# Fitting a minibinder to a Hirschia PH domain-containing protein

The binder covers a largely helical surface of a PH domain-containing protein from Hirschia, where leucines, valines and prolines lie among charged side chains. The 68-residue minibinder meets it with its first and third helices.

Target sequence: MPKADMELDRWLKGLTQIIGEVLWRDWDPMDINEDPTSIDVYDPLVPGILRLLLNDAEPSEVADHLWKLEEEDLKLSVSQADTVDAANMLVNETHIYMDEHPQPNTYK

Starting binder: MEERLDRELLEEFAERFVDFVRKYLGDEREARERPPELAAGVSEEGLNDFMEFYRSQFIEAYRRLRRR

Structure prediction before any mutation:
Amino acid sequence: MPKADMELDRWLKGLTQIIGEVLWRDWDPMDINEDPTSIDVYDPLVPGILRLLLNDAEPSEVADHLWKLEEEDLKLSVSQADTVDAANMLVNETHIYMDEHPQPNTYK
Amino acid sequence: MEERLDRELLEEFAERFVDFVRKYLGDEREARERPPELAAGVSEEGLNDFMEFYRSQFIEAYRRLRRR
Repeated sequence: MPKADMELDRWLKGLTQIIGEVLWRDWDPMDINEDPTSIDVYDPLVPGILRLLLNDAEPSEVADHLWKLEEEDLKLSVSQADTVDAANMLVNETHIYMDEHPQPNTYK
Repeated sequence: MEERLDRELLEEFAERFVDFVRKYLGDEREARERPPELAAGVSEEGLNDFMEFYRSQFIEAYRRLRRR
């Protein structure tokens, strides 16, 4: 495996793990996070959120994304404040990660 | 988005997709028949199609959990 691909792969694994854990820990619309084996249950939602964050989405844009999932797909009535809190956590924790671990693609 | 980044995303989430289906949907046939996004090459349209399909599998898992 080329060295550049290995660095990018490692970087993505770390970032996707953070996003998945925040969704599981702080959002959890399925109310399933008392089961520690369910930590990966939100993995299918990570790619969409990752693309938002890599395109510099504002916290409000992430919140809108989560709100649509809650209302349109999950048919849930959730407080907008709770959704905004989860979105802020996603942005804050991924920004901390990216400050400590610059994206390798900027090398060239 | 850089094509190298798109390729790594598809590879990472294709692997996670298989694991998710086995764990939460229990259908080995569906896990074997995952989308051929890696074979078709990387494009924004192909990545979007994969992400939509992957999200649809989460909705199915959620519906099963809700049924109890």

All structures and binding changes here are computed predictions, not observations. Each variant is built from and compared with the working design, the best so far. Mutations always refer to the binder.

## 1. How does Glu2→Thr/Leu5→Gln/Lys23→Phe change binding?

It sharply erodes predicted binding, and no reliable complex emerges. Glu2 has no stable contact to lose, but Leu5 rests on target Leu8 and Leu12, and Lys23 pairs with target Asp40. Glutamine is less hydrophobic and phenylalanine cannot form a salt bridge, so either could contribute.

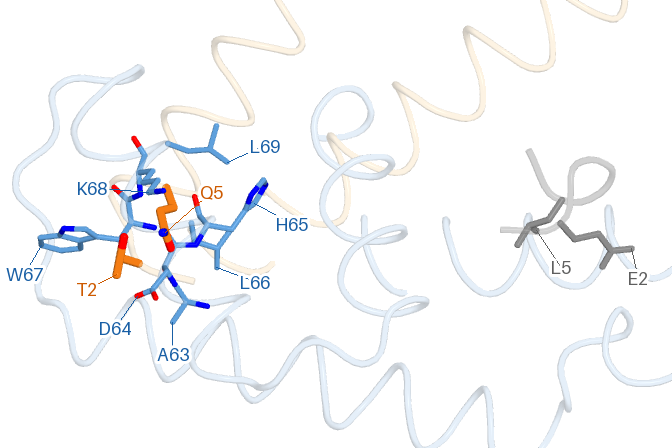
Leu5→Gln and Glu2→Thr overlaid on the earlier pose near target His65, Leu66 and Leu69, with old side chains gray, new ones orange and target residues blue. Here and below, any dashes link polar atoms that lie close in one sampled model; a bond that most other predictions lack is treated as absent in the text.

## 2. Does Glu12→Met/Phe13→Leu/Phe58→His raise binding?

It doesn't; predicted binding plunges and the pose becomes uncertain. Glu12's salt bridge to target Lys13 is given up, as is Phe13's ring against target Val46 and Pro47. Polar histidine may also suit Phe58's hydrophobic site, among target Met30, Tyr42, Pro44 and Leu45, poorly.

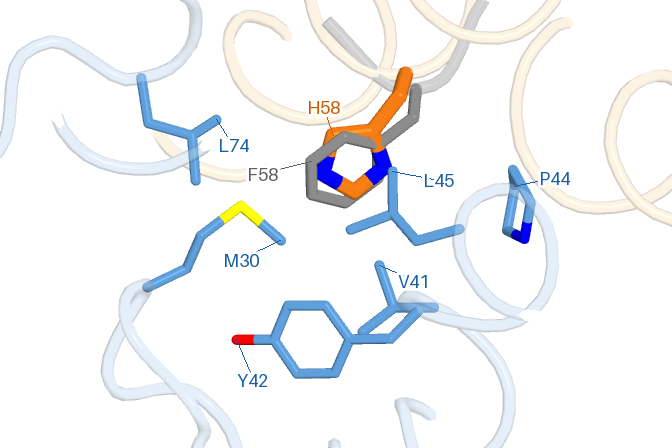
Phe58→His beside target Met30, Tyr42, Pro44 and Leu45.

## 3. Is binding diminished by Glu8→Arg/Tyr54→Met?

No; it is greatly enhanced in the model, and this becomes the working design. Glu8 sits near the like charges of target Asp5 and Asp9, whereas arginine forms a salt bridge with Asp9. Met54 keeps tyrosine's packing on target Pro44 and Pro47 but leaves Asp43. Turning repulsion into attraction plausibly helps, though neither mutation is tested alone.

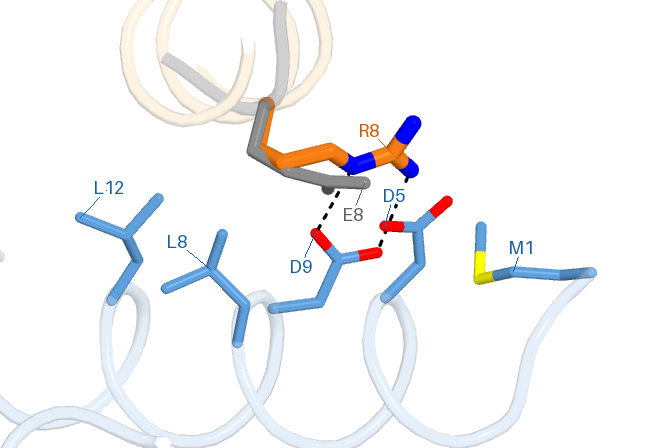
Glu8→Arg beside target Asp5, Leu8 and Asp9.

## 4. Is Phe58→Ser/Ile59→Leu better, worse or equivalent?

It is a far worse binder, by prediction. Leu59 touches target Asp73 just as isoleucine does. Little Ser58, however, reaches only target Pro44, abandoning Met30, Tyr42, Leu45 and Leu74. That lost packing is the likelier cause.

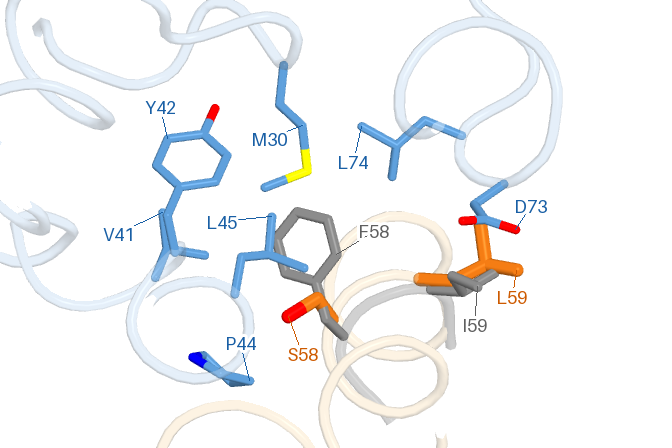
Phe58→Ser and Ile59→Leu near target Met30, Pro44, Asp73 and Leu74.

## 5. Is Glu12→Arg/Phe58→Leu deleterious?

Yes, severely so in the model, which finds no dependable pose. Arginine replaces a glutamate hydrogen-bonded to target Thr16 and could bring positive charge near target Lys13. Leu58 stays hydrophobic but may be too small to span phenylalanine's site.

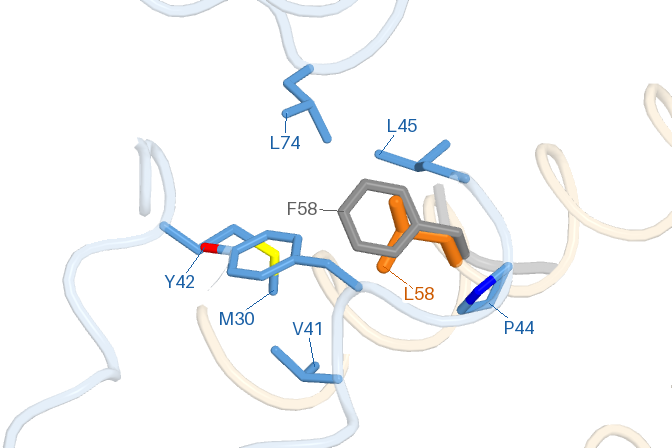
Phe58→Leu among target Met30, Tyr42, Leu45 and Leu74.

## 6. Is the binder improved by Leu5→Met/Leu9→Gln/Met54→Leu?

It appears not; computed binding worsens greatly, without a trustworthy pose. All the replaced residues make hydrophobic contacts: Leu5 with target Leu8 and Leu12, Leu9 with target Pro47 and Leu50, and Met54 with target Pro44 and Pro47. Polar Gln9 is the biggest chemical departure, but the other swaps change shape.

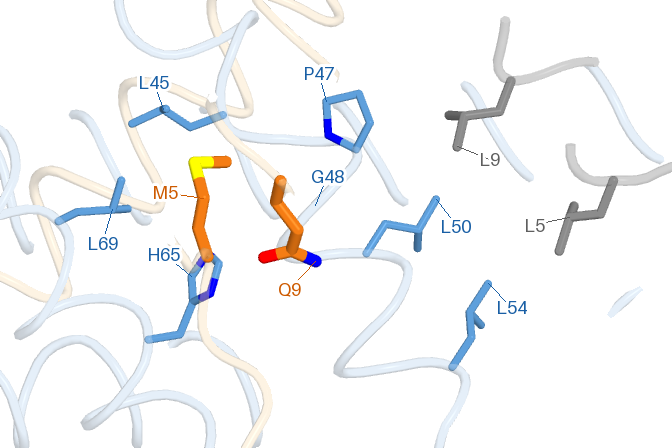
Leu5→Met and Leu9→Gln superimposed on the earlier pose near target Pro47, Leu50 and Leu54.

## 7. What does Met54→Tyr/Tyr62→Gln/Leu65→Phe do to binding?

It erodes predicted binding heavily, leaving the placement unresolved. Position 54 reverts to tyrosine, while Tyr62 and Leu65, both lying against target Met30, become polar and bulkier respectively. Any of these could disturb the third helix's fit.

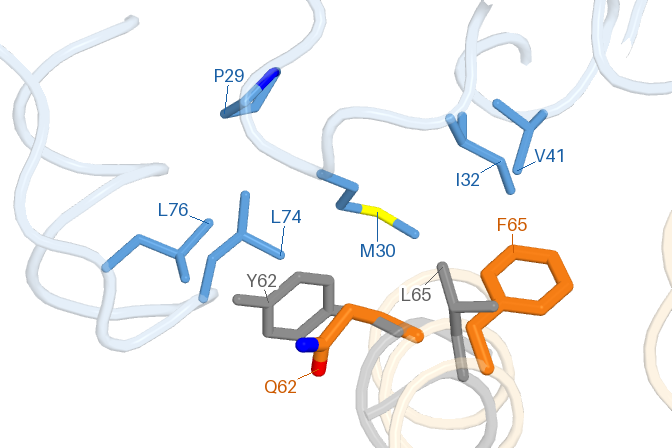
Tyr62→Gln and Leu65→Phe near target Met30, Ile32 and Leu74.

## 8. Does Glu12→Gln/Glu44→Gln/Leu65→Glu raise binding?

It doesn't; expected binding falls steeply, with no convincing complex. Neutralizing Glu12 and Glu44 removes negative charge near target Lys13 and Arg51, although Glu44 only grazes the latter. Glu65 puts a charge where leucine meets target Met30, probably an unwelcome exchange.

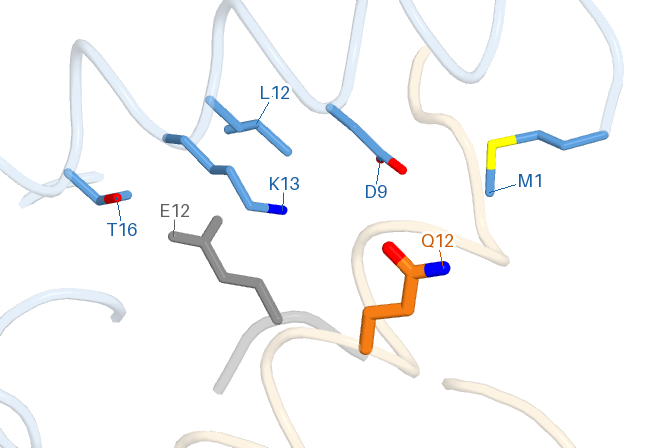
Glu12→Gln placed on the earlier pose beside target Asp9, Lys13 and Thr16.

## 9. Is binding diminished by Arg8→Glu/Glu12→Ile/Asp19→Arg?

Yes, it is diminished in the model. Glu8 trades the salt bridge with target Asp9 for like charges at Asp5 and Asp9, a plausible cause. Ile12 gives up a hydrogen bond to target Thr16 but lies against Leu12 and Lys13. Position 19 makes no lasting contact either way.

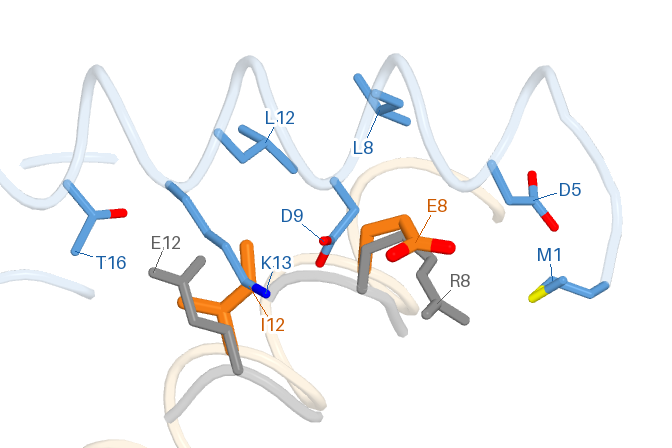
Arg8→Glu and Glu12→Ile along target Asp5, Asp9, Leu12 and Lys13.

## 10. Is Asp6→Val/Phe13→His/Met51→Ile better, worse or equivalent?

It is a better predicted binder and becomes the working design. His13 keeps a ring against target Val46 and Pro47 and adds a hydrogen bond to Thr16, which binder Glu12 and Arg16 no longer make. Ile51 retains methionine's contacts with target Pro47 and Arg51 and also reaches Gly48. Either may help; position 6 stays off the interface.

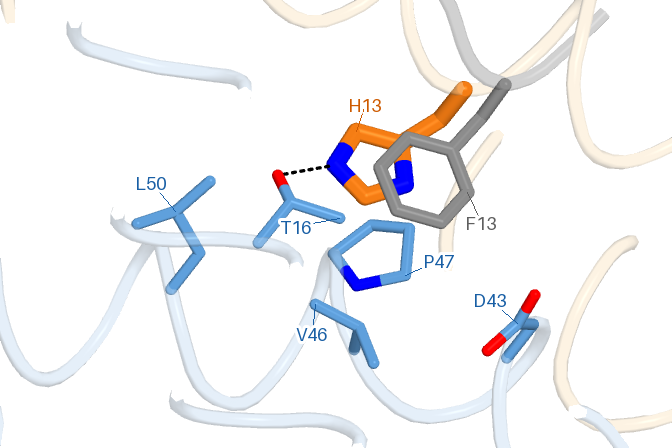
Phe13→His beside target Thr16, Val46 and Pro47.

## 11. Is Leu9→Phe/Ile51→Ala/Arg66→Ala deleterious?

Yes, strongly, the model predicts. Phe9 adds target Pro47 to leucine's contact with Leu50, but Ala51 is too short to reach target Gly48 and Arg51. His13 also loses its hydrogen bond to target Thr16, perhaps because the bulkier Phe9 shifts the helix. Position 66 has no steady partner before or after.

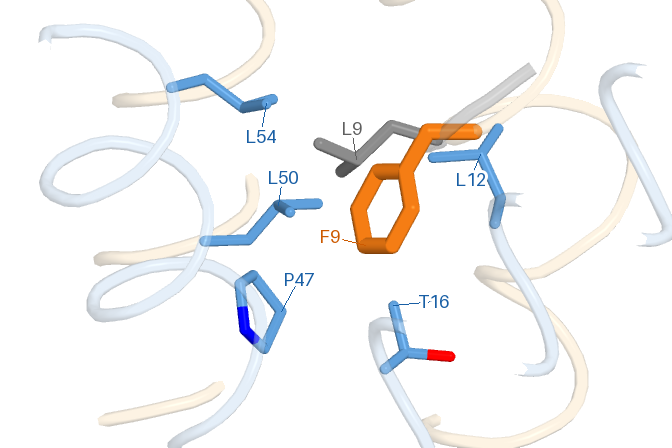
Leu9→Phe near target Leu12, Pro47 and Leu50.

## 12. Is the binder improved by Glu12→Trp/Arg16→Ser/Leu47→Glu?

It appears not; predicted binding is much weaker. Trp12 lies on target Lys13 and Thr16, and Glu47 turns leucine's packing on target Arg51 into a salt bridge. These gains apparently cannot offset the losses, which include Glu12's pairing with target Lys13, Arg16's with target Asp43, and His13's hydrogen bond.

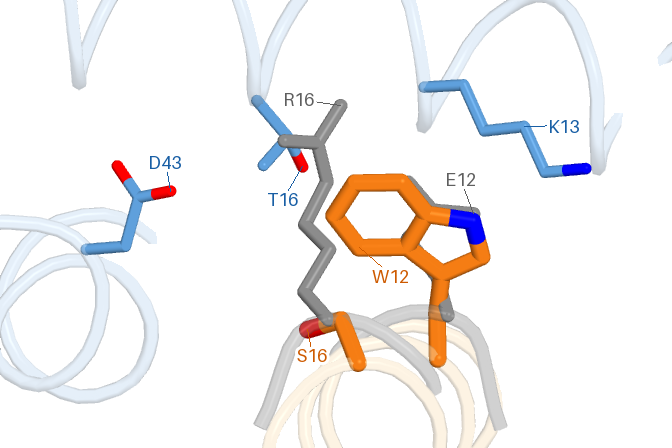
Glu12→Trp and Arg16→Ser beside target Lys13, Thr16 and Asp43.

## 13. How does Phe50→Leu/Arg55→Gln/Tyr62→His change binding?

It greatly erodes modelled binding. Leu50 no longer reaches target Pro47, and neutral Gln55 merely brushes the surface where arginine forms a salt bridge with target Asp73. His62 keeps tyrosine's contacts with target Met30 and Leu74, so the first two mutations are the clearer suspects.

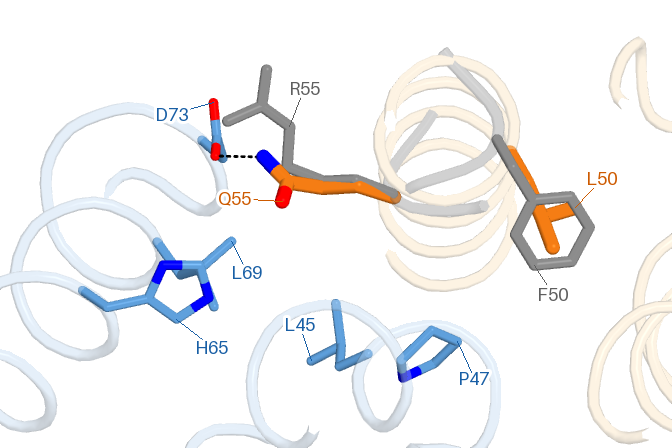
Arg55→Gln and Phe50→Leu near target Pro47, Leu69 and Asp73.

## 14. Does Ile51→Gln/Tyr62→Ile raise binding?

It doesn't; it lowers predicted binding greatly. Gln51 still meets target Pro47 and Gly48 and hydrogen-bonds to Arg51, while Ile62 stays on target Met30 and Leu74. These contacts hardly explain the drop. Indirect effects may matter: Phe58 and Leu65 leave target Met30, and His13 loses its hydrogen bond.

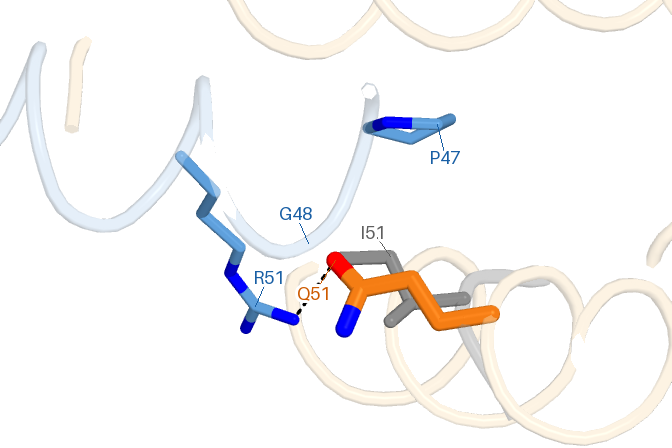
Ile51→Gln beside target Pro47, Gly48 and Arg51.

## 15. Is binding diminished by Leu5→Asp/Leu9→Arg?

Yes, drastically in the prediction, and no credible pose remains. These binder leucines cover target Leu8, Leu12, Leu50 and Leu54. Burying charges against such a greasy patch is probably costly, since they must shed water.

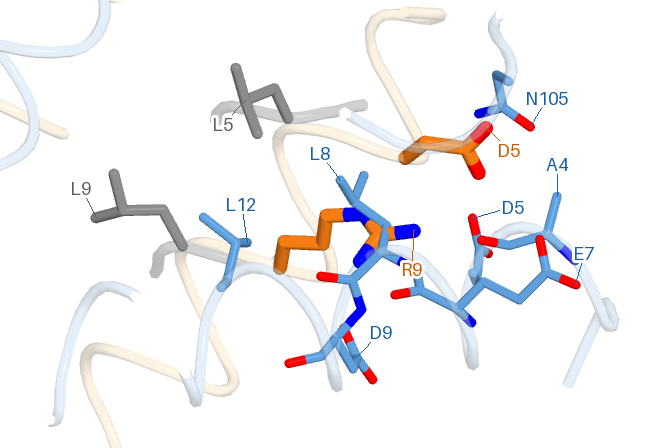
Leu9→Arg and Leu5→Asp overlaid on the earlier pose near target Asp5, Leu8, Asp9 and Leu12.

## 16. Is Arg8→Gln/Phe20→Tyr/Leu65→Lys better, worse or equivalent?

It is a much worse binder, as computed. None of the new residues holds a steady contact. Gone are Arg8's salt bridge to target Asp9, Phe20's packing on target Val41 and Pro44, and Leu65's on target Met30. Lost charge pairing and added polarity at hydrophobic sites could both contribute.

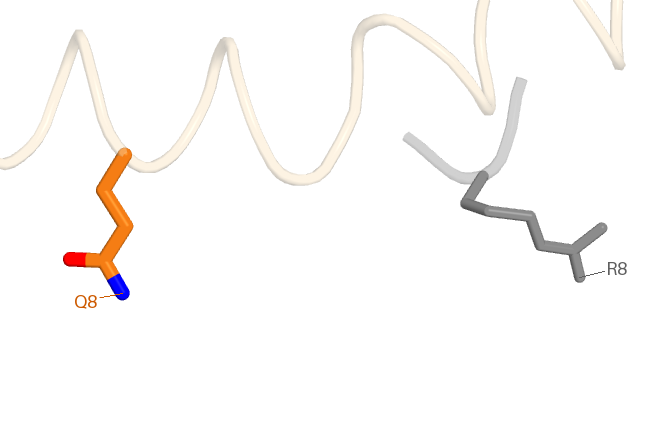
Arg8→Gln with the old binder superimposed on the new pose, and no target residue near enough to draw.

## 17. Is Met1→Ser/Glu12→Ile/Tyr62→Val deleterious?

No; it is predicted to be advantageous and becomes the working design. Ser1 exchanges methionine's packing on target Arg51 and Leu54 for a backbone hydrogen bond to Thr106. Ile12 forgoes the salt bridge with target Lys13 but lies along Asp9, Leu12 and Lys13. Val62 keeps target Met30 and Leu74, while binder Arg66 gains a hydrogen bond to the Leu74 backbone and binder Leu65 leaves Met30.

Ile12 also appears in the weaker variant 9, suggesting that its partners matter, so no single mutation earns the credit.

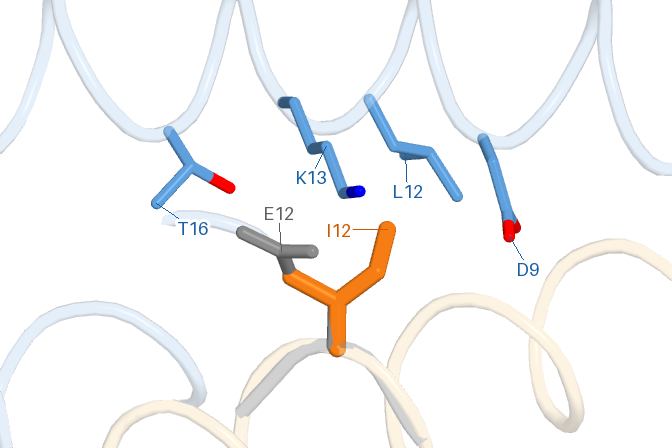
Glu12→Ile beside target Asp9, Leu12, Lys13 and Thr16.

## Which design is best overall?

Variant 17 is, carrying forward the mutations of variants 3 and 10. Its interface is confidently modelled, and its predicted binding far exceeds the starting design's.

Final binder: SEERLVRRLLEIHAERFVDFVRKYLGDEREARERPPELAAGVSEEGLNDFIEFMRSQFIEAVRRLRRR

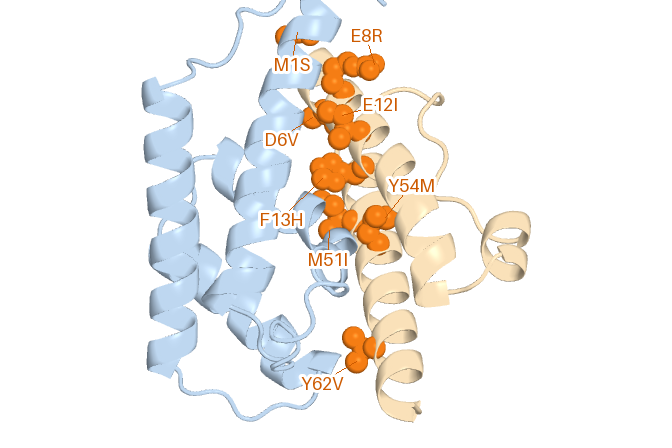
The final complex, with the target pale blue, the binder pale orange and side chains that differ from the start as orange spheres.

## What does this target want from a binder?

The predictions favor a hydrophobic center, although mutations always come in groups, so individual preferences remain inferences. Binder Leu5 and Leu9 cover the target's leucine patch, and Phe20, Phe50, Ile51 and Met54 surround target Pro44 and Pro47. Phe58 spans target Met30 to Leu74, and every variant replacing it fares far worse.

Around this center, the predictions favor positive binder residues facing target aspartates: Arg8 with Asp9, Arg16 with Asp43, Lys23 with Asp40 and Arg55 with Asp73. Binder position 13 suits a ring, with histidine also hydrogen-bonding to target Thr16. Isoleucine at 12 and valine at 62 work in the final combination, though size alone does not explain why the similar Ile62 appears in a much poorer variant.

The predictions argue against an acid at binder position 8, polar or charged residues at 5 and 9, and smaller side chains at 58. A new hydrogen bond or salt bridge need not repay contacts lost elsewhere.